# Designing a nanobody against a Bacteroidota carrier domain-containing protein

The target is a carrier domain-containing protein from a Bacteroidota bacterium.

Target sequence: MDKREIREFVVGLLKEKLLLFDISGDELNDKFDLVKSGLLDSMAFIDLIAETEEKYEIEIDFEKLADSPGFSTMGGLISFIINA

Starting nanobody, numbered sequentially along the chain: QVQLVETGGGLVQTGGSLRLSCKASGRTSRTLAYGWFRQAPGKERDFVAKISVIFGDLTYADSVKGRFTISRDNASNMVYLLMNNLKPEDTAVYYCAALVLVRIPPGEPGLYVYWGQGTQVTVSS

This is the structural model for those sequences.
């Protein structure tokens, strides 16, 4: 899997919330923080992780995720998924 | 599977303090949250406090807010409950718990709760 494909998948999962907040998918740059921005609460972020785990058949280490810098940014999340 | 071992219980006078400790071991990488529950004689097990792993969010039962503090040391997998200004109604067996998300076989996918054996806290008048 590559970074572009993972980004497209994540943007697809966020589509309804992006529409609600009038945000285009292209505005979700690597520095955009999905949780601190208010787009996702903590549980919605966990749901996003679970959907990603199902899609890519991976199991994410929650302790390592919590310790990763910028884990709730688009770029940080995508990098963690690639290296999982 | 996660193993949880509580320590730090005992007898203390009203207004006193105790710190409970919970050592988590085993497959802890899928734990979403750790918590403390308590069960007084003849009563159901009641929620006391929890701490989420990913975001560190804290939640307390109303009856303990301002008196109890939950904390966690990720490096040691220790979970603590600092109990201040203890009252006789705090007397109970205190249990550490872990909420774990299992996704990949073997075993049924889902949310599971693992429990410690409990530690007795007795608050005298």
């Amino acid at each position: 899997m590559d970074k572009r494909e993972i980004r497209e998948f994540v943007v697809g999962l966020l589509k309804e919330k992006l529409l609600l907040f009038d945000i285009s998918g292209d505005e979700l740059n690597d520095k955009f923080d999905l949780v601190k921005s208010g787009l996702l609460d903590s549980m919605a972020f966990i749901d996003l992780i679970a959907e990603t785990e199902e899609k890519y058949e991976i199991e994410i280490d929650f302790e390592k995720l919590a310790d990763s810098p910028g884990f709730s940014t688009m770029g940080g999340l995508i990098s963690f998924i690639i290296n999982a | 599977q996660v193993q949880l071992v509580e320590t730090g219980g005992g007898l203390v006078q009203t207004g006193g303090s105790l710190r409970l400790s919970c050592k988590a071991s085993g497959r802890t990488s899928r734990t979403l949250a750790y918590g403390w529950f308590r069960q007084a004689p003849g009563k159901e097990r009641d929620f006391v406090a929890k701490i989420s792993v990913i975001f560190g969010d804290l939640t307390y039962a109303d009856s303990v807010k301002g008196r109890f503090t939950i904390s966690r040391d990720n490096a040691s997998n220790m979970v603590y409950l600092l109990m201040n200004n203890l009252k006789p109604e705090d007397t109970a067996v205190y249990y550490c718990a872990a909420l774990v998300l299992v996704r990949i076989p073997p075993g049924e996918p889902g949310l599971y709760v693992y429990w410690g054996q409990g530690t007795q806290v007795t608050v005298s008048s």

All structures and binding effects here are computed predictions, untested by experiment.

## 1. Val113→Asp

Problem: Does Val113→Asp in the nanobody's CDR3 compromise binding relative to the starting design?

Solution: No, predicted binding improves, and this variant becomes the reference, the design that further mutations build on. Neither side chain steadily contacts the target. Elsewhere, binder Val53 gains packing against target Phe62, and binder Ile54 against target Leu65, so the benefit may be indirect.

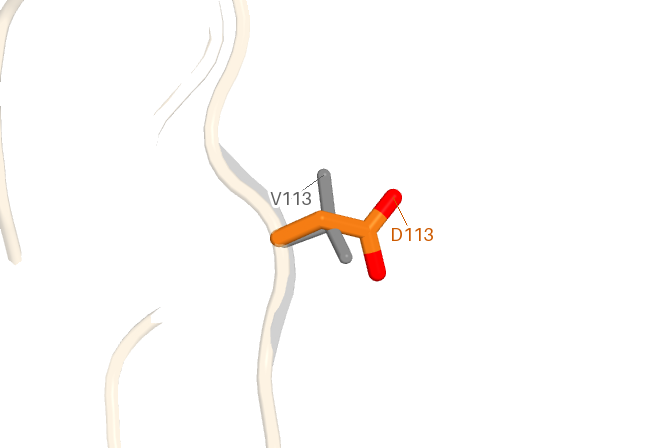
Val113→Asp, with the old side chain gray and the new one orange; target residues, otherwise blue, are too distant to appear. These views use one predicted model apiece and draw its polar contacts as dashes; the discussion ignores those that don't recur across predictions.

## 2. Arg27→Tyr and Thr31→Ile

Problem: Which way does affinity move with Arg27→Tyr and Thr31→Ile in CDR1?

Solution: Downward, by prediction, so the reference stays. Unlike the arginine, Tyr27 packs against and hydrogen-bonds to target Glu59, while position 31 still only grazes target Phe62. Losses elsewhere may outweigh that gain: target Glu63 loses its hydrogen bond with binder Thr28 and its salt bridge with binder Arg72, and binder Val53 leaves target Phe62.

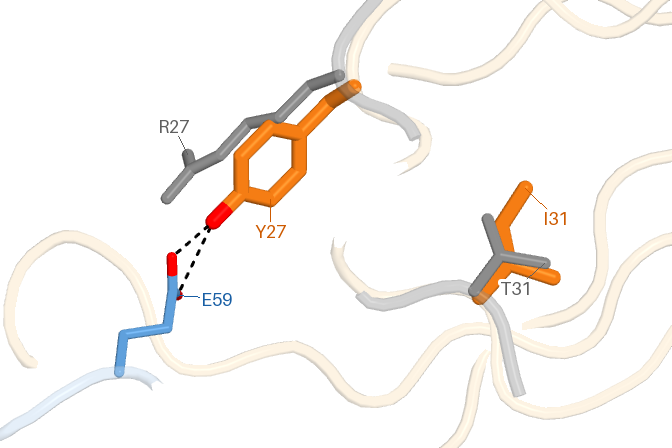
Arg27→Tyr and Thr31→Ile, shown with target Glu59.

## 3. Phe55→Tyr

Problem: Is the CDR2 variant Phe55→Tyr likely to gain or lose affinity?

Solution: It is predicted to lose a great deal and is dropped. Phe55 nestles against target Val35, Ser42, Phe45 and Phe71, whereas the variant cannot be placed reliably. This largely nonpolar patch may have no room or partner for the added hydroxyl.

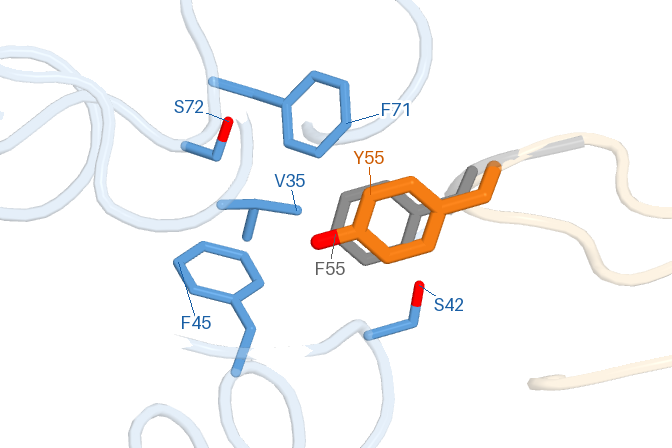
Phe55→Tyr beside target Val35, Ser42, Phe45 and Phe71.

## 4. Arg30→Asn

Problem: Does Arg30→Asn in CDR1 reduce affinity?

Solution: Yes, predicted affinity falls sharply, so Arg30 stays. The arginine forms a salt bridge with target Glu53, lies against target Glu59 and Phe62, and hydrogen-bonds to the backbone of target Ile60. The variant has no dependable binding arrangement. Short, neutral asparagine probably cannot fill these roles.

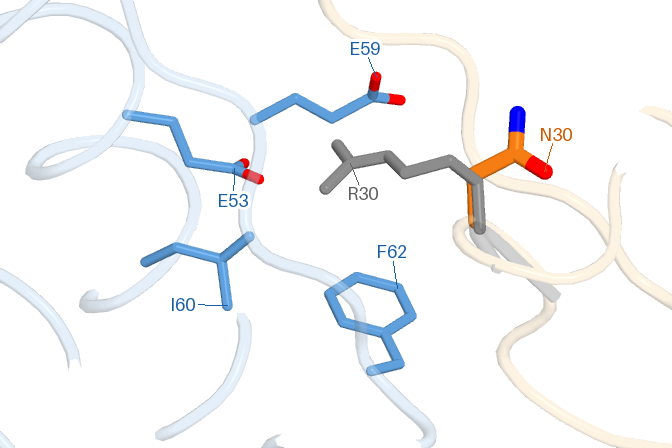
Arg30→Asn with target Glu53, Glu59, Ile60 and Phe62.

## 5. Arg30→Glu and Ile54→Ala

Problem: What would you expect Arg30→Glu and Ile54→Ala to do to binding?

Solution: They are expected to weaken it greatly and are discarded. No trustworthy complex emerges. Glutamate would bring negative charge toward target Glu53, and alanine removes most of a CDR2 side chain that touches target Ile46, Phe62, Leu65 and Phe71. Either or both could be responsible.

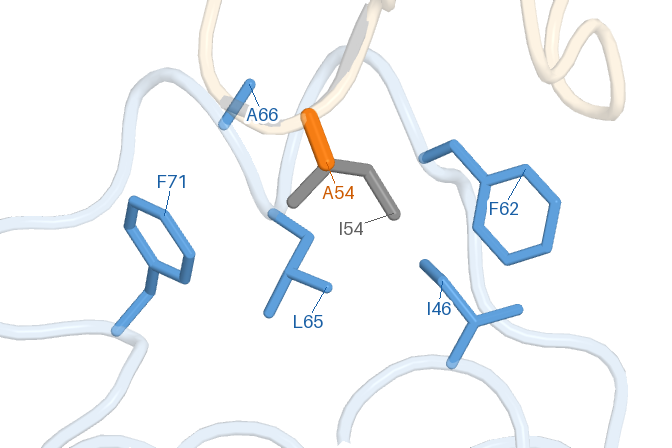
Ile54→Ala, with the variant overlaid on the earlier pose, near target Ile46, Phe62, Leu65 and Phe71.

## 6. Leu99→Asp

Problem: If the reference acquires Leu99→Asp in CDR3, which way does binding move?

Solution: Upward, in the model, making this the new reference. Neither residue holds a steady contact with the target, so the contacts do not explain the gain.

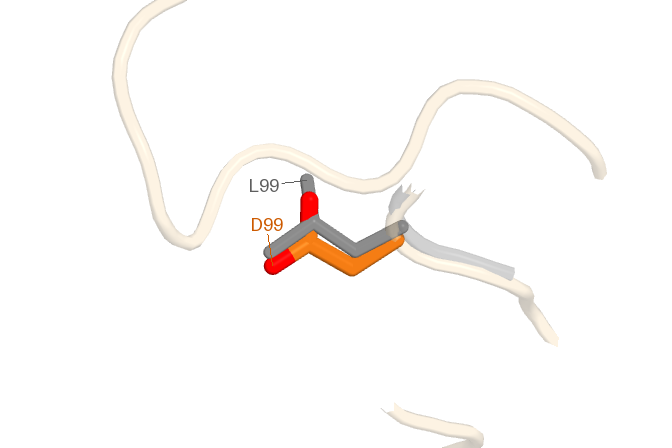
Leu99→Asp, with no target residue near enough to draw.

## 7. Phe55→Ile

Problem: Does Phe55→Ile compromise binding relative to the reference?

Solution: Yes, modeled binding weakens, and the reference is unchanged. Ile55 keeps the contacts with target Val35, Ser42, Phe45 and Phe71, and binder Ile54 now also reaches target Phe45. These contacts give no clear reason for the decline.

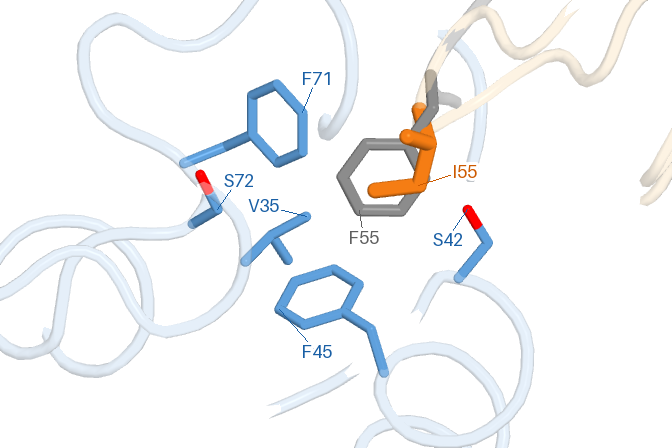
Phe55→Ile beside target Val35, Ser42, Phe45 and Phe71.

## 8. Phe55→His

Problem: In which direction does Phe55→His move affinity?

Solution: Steeply downward, by prediction, so it is set aside. His55 still meets target Ser42, Phe45 and Phe71 but loses target Val35. Its smaller, more polar ring probably suits this oily surface poorly, in keeping with the tyrosine result.

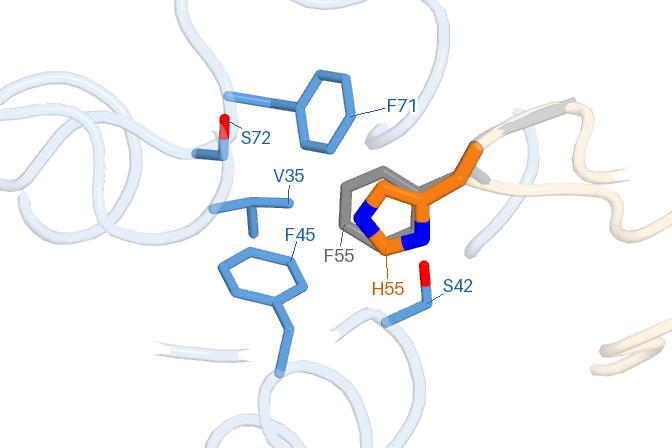
Phe55→His beside target Val35, Ser42, Phe45 and Phe71.

## 9. Arg27→Ser, Leu32→Gly and Arg103→Lys

Problem: Assess whether combining Arg27→Ser, Leu32→Gly and Arg103→Lys gains or loses affinity.

Solution: A loss is predicted, and the reference stands. Ser27 lacks the salt bridge that Arg27 makes with target Glu59 in the current reference. Gly32 only brushes target Phe62, where leucine packs, and binder Leu101 loses its packing there too. Position 103 trades a glancing contact with target Glu53 for one with target Met43. Lost packing and charge pairing are plausible causes, but no mutation is isolated.

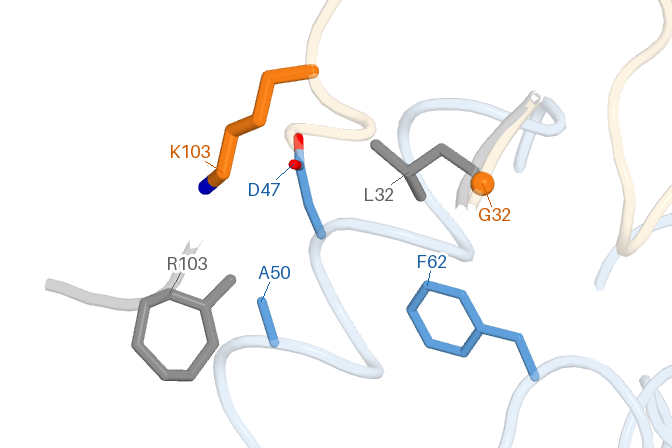
Arg103→Lys and Leu32→Gly, with the old binder overlaid on the new pose, near target Asp47, Ala50 and Phe62.

## 10. Arg27→Phe, Leu32→Phe and Phe55→Leu

Problem: Do Arg27→Phe, Leu32→Phe and Phe55→Leu reduce affinity?

Solution: Yes, computed affinity drops greatly, and none is kept. The mutations alter a salt bridge to target Glu59, packing against target Phe62, and the fit around target Phe45. With no reliable model of the complex, the damage cannot be apportioned.

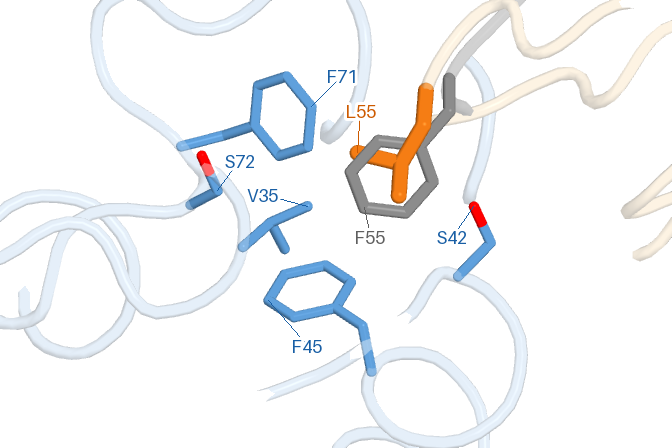
Phe55→Leu beside target Val35, Ser42, Phe45 and Phe71.

## 11. Leu101→Phe and Pro109→Tyr

Problem: What, if anything, should Leu101→Phe and Pro109→Tyr in CDR3 do to binding?

Solution: They are predicted to strengthen it, and both enter the reference. Phe101 keeps leucine's contact with target Phe62 and adds target Ile46 and Ala50. Tyr109 also rests on those last two, where proline has no steady contact, and the backbone of binder Gly107 gains a hydrogen bond to target Glu54. The rings probably bury more of this helix's nonpolar surface, though their separate contributions are unknown.

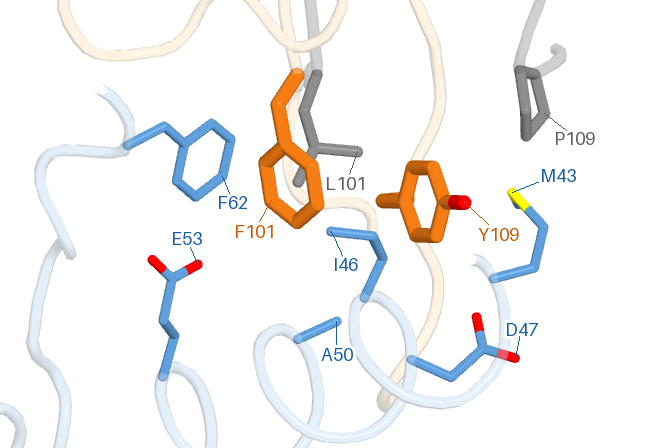
Leu101→Phe and Pro109→Tyr with target Ile46, Asp47, Ala50 and Phe62.

## 12. Tyr112→Arg

Problem: Suppose the reference acquires Tyr112→Arg in CDR3. Where does binding go?

Solution: Predicted binding stays about flat, and Tyr112 remains. Neither side chain steadily engages the target. Binder Arg103 gains packing against target Glu54, to no evident benefit.

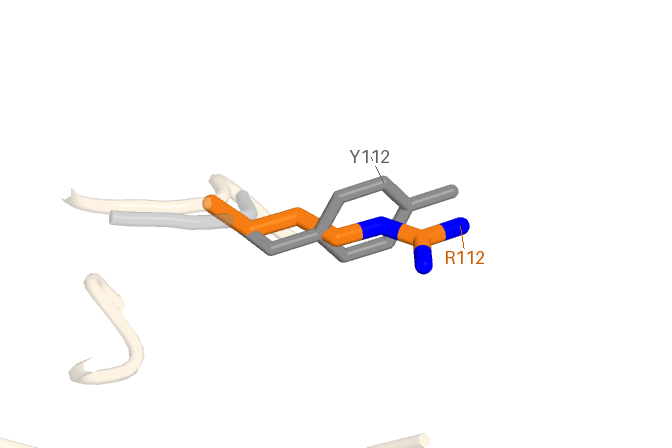
Tyr112→Arg, with no target residue within drawing range.

## 13. Asp57→Thr

Problem: Does Asp57→Thr in CDR2 compromise binding?

Solution: No, it is predicted to roughly match the reference, which is retained. Threonine gives up aspartate's hydrogen bond to target Ser42 without replacing it. That bond seems to add little, perhaps because water can substitute.

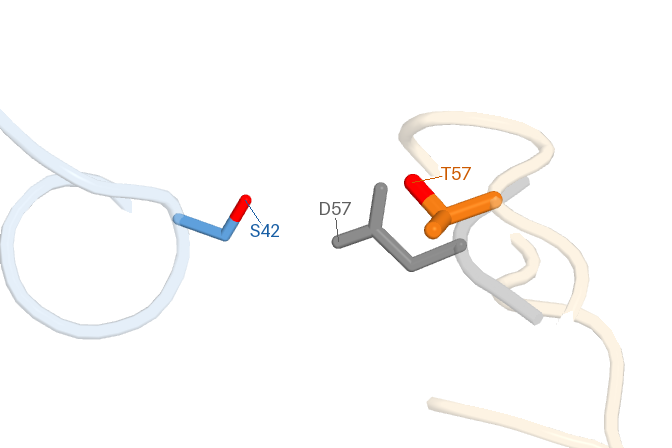
Asp57→Thr beside target Ser42.

## 14. Arg30→Val

Problem: Which way does affinity shift with Arg30→Val?

Solution: Far downward, in the model, so arginine stays. Valine touches only target Glu59, losing the target's Glu53 salt bridge, Ile60 backbone hydrogen bond and Phe62 packing. A short hydrocarbon apparently cannot replace arginine's reach and charged tip.

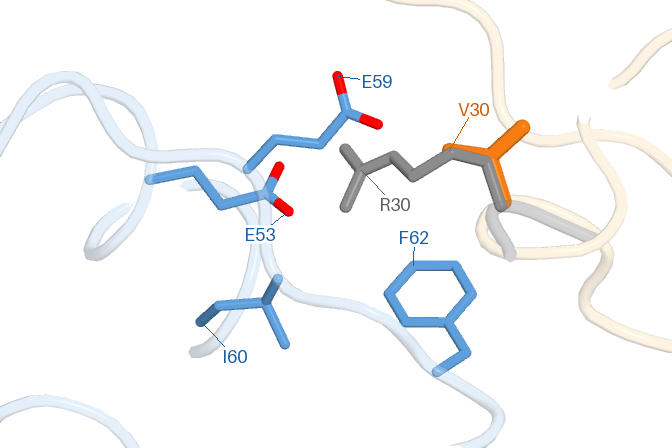
Arg30→Val with target Glu53, Glu59, Ile60 and Phe62.

## 15. Ser52→Gly, Phe55→Ile and Leu111→Thr

Problem: Is a variant with Ser52→Gly, Phe55→Ile and Leu111→Thr likely to gain or lose affinity?

Solution: It is predicted to gain, and becomes the reference. Binder positions 52 and 111 make no steady target contact before or after. Ile55 retains phenylalanine's partners, while binder Ile54 gains packing against target Phe45 and Ile46. Since Phe55→Ile alone is unfavorable in variant 7, the accompanying mutations may help, perhaps by adjusting loop shape.

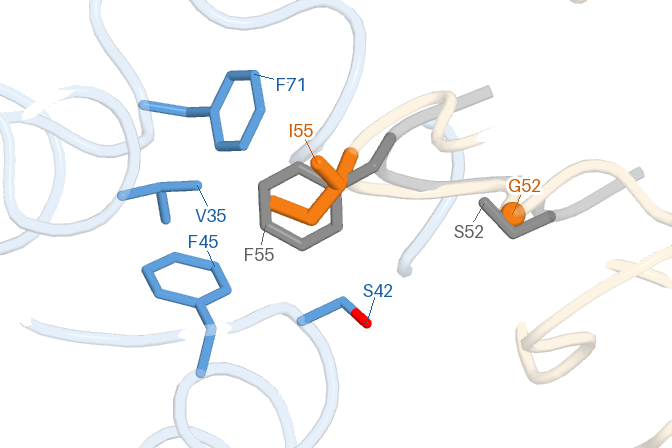
Phe55→Ile and Ser52→Gly with target Val35, Ser42, Phe45 and Phe71.

## 16. Arg30→Gln and Phe101→Trp

Problem: Do Arg30→Gln and Phe101→Trp lower affinity?

Solution: Yes, the predicted loss is large, and both are dropped. Gln30 preserves arginine's packing and backbone hydrogen bond but lacks the salt bridge to target Glu53. Trp101 adds target Ile46 as binder Ile54 loses it, and binder Arg27 gains a salt bridge to target Glu59. The missing charge at position 30 fits the other replacements there, although tryptophan may share the blame.

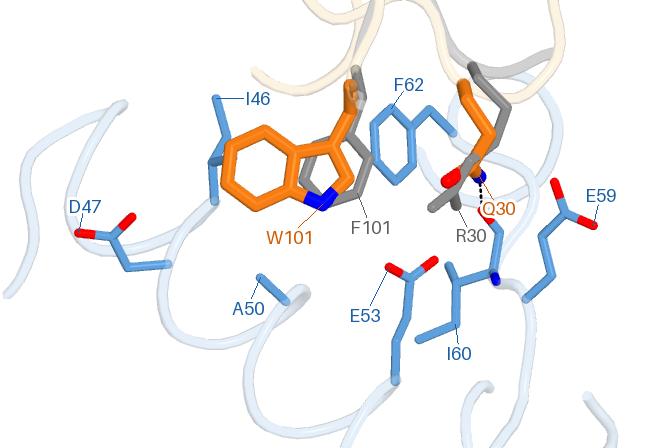
Arg30→Gln and Phe101→Trp with target Ile46, Ala50, Glu53, Glu59, Ile60 and Phe62.

## 17. Ile55→Phe

Problem: What would you expect Ile55→Phe to do to binding strength?

Solution: Essentially nothing, by prediction, so Ile55 stays. Both side chains cover the same patch. Binder Arg30 gains a salt bridge to target Glu59, while binder Ile54 and Asp57 lose target Phe45 and Ser42, respectively. The tie suggests that variant 15 owes its gain to Ser52→Gly, Leu111→Thr or both.

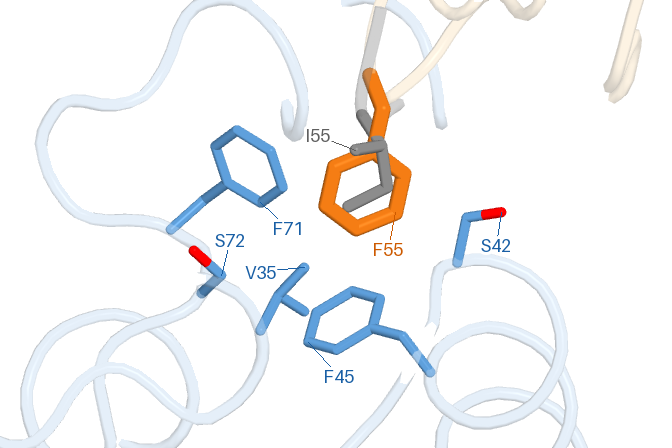
Ile55→Phe beside target Val35, Ser42, Phe45 and Phe71.

## 18. Ile54→Asn and Phe101→Tyr

Problem: If the reference takes on Ile54→Asn and Phe101→Tyr, which way does binding move?

Solution: Sharply downward, as computed, and neither is adopted. In the reference, Ile54 contacts target Phe45, Ile46, Phe62, Leu65 and Phe71, while binder Phe101 contacts target Ala50 and Phe62. The variant finds no convincing fit. Both mutations bring polar groups to nonpolar surfaces, so either could be costly.

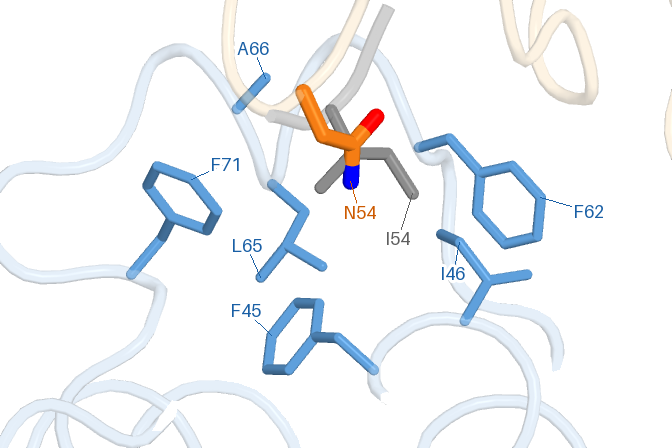
Ile54→Asn among target Phe45, Ile46, Phe62, Leu65 and Phe71.

## 19. Thr31→Val

Problem: Does Thr31→Val compromise binding relative to the reference?

Solution: No, modeled binding is about equal, and Thr31 stays. These similarly shaped residues both merely skim target Phe62, so exchanging a hydroxyl for a methyl probably matters little.

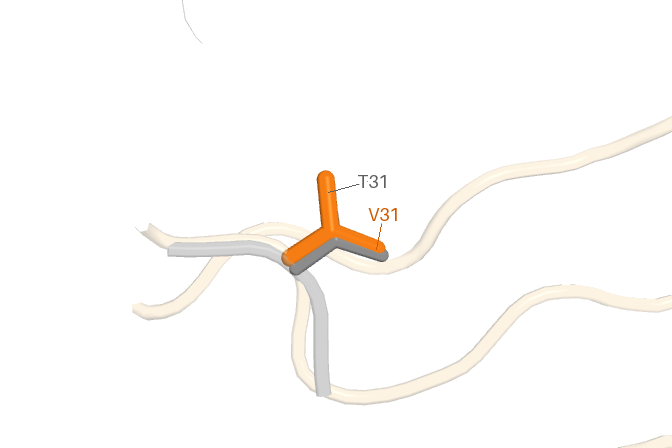
Thr31→Val, with no target residue close enough to show.

## What the target wants from a binder

The best design is variant 15, predicted to bind far better than the start, with a confidently modeled interface. It carries Ser52→Gly, Phe55→Ile, Leu99→Asp, Leu101→Phe, Pro109→Tyr, Leu111→Thr and Val113→Asp.

Final sequence: QVQLVETGGGLVQTGGSLRLSCKASGRTSRTLAYGWFRQAPGKERDFVAKIGVIIGDLTYADSVKGRFTISRDNASNMVYLLMNNLKPEDTAVYYCAADVFVRIPPGEYGTYDYWGQGTQVTVSS

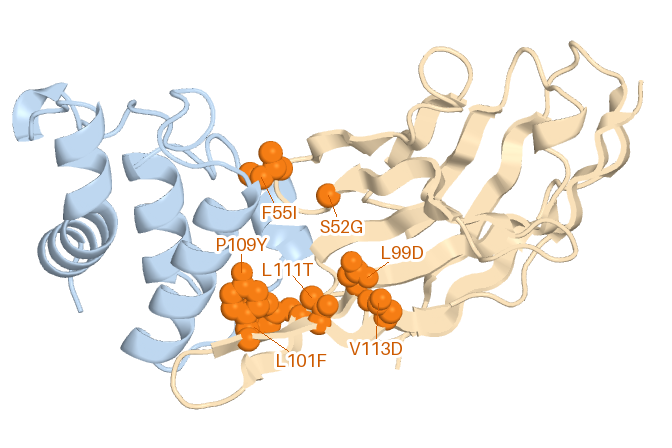
The final complex, with the target pale blue, the binder pale orange and side chains that differ from the start as orange spheres.

The predictions favor arginine at binder position 30, long enough to lie against target Phe62 and charged to pair with target Glu53. They also favor a nonpolar CDR2: Ile54 against the cluster around target Phe62 and Phe71, and phenylalanine at 55 against target Val35 and Phe45. Isoleucine matches phenylalanine there only in the later background.

In CDR3, the favored pair is Phe101 and Tyr109, whose rings cover the helix around target Ala50, with the tyrosine also hydrogen-bonding to target Asp47. Binder Ser29 and Leu32 add backbone pairing and packing, respectively, at target Phe62, while binder Thr28 and Arg72 supply polar partners for target Glu63. Aspartates at binder positions 99 and 113 are favored despite making no steady contact.

The predictions argue against replacing Arg30 or putting polar groups at binder position 55. Less certainly, because those mutations come in combinations, they also discourage stripping the side chain from Leu32 or making position 54 small or polar.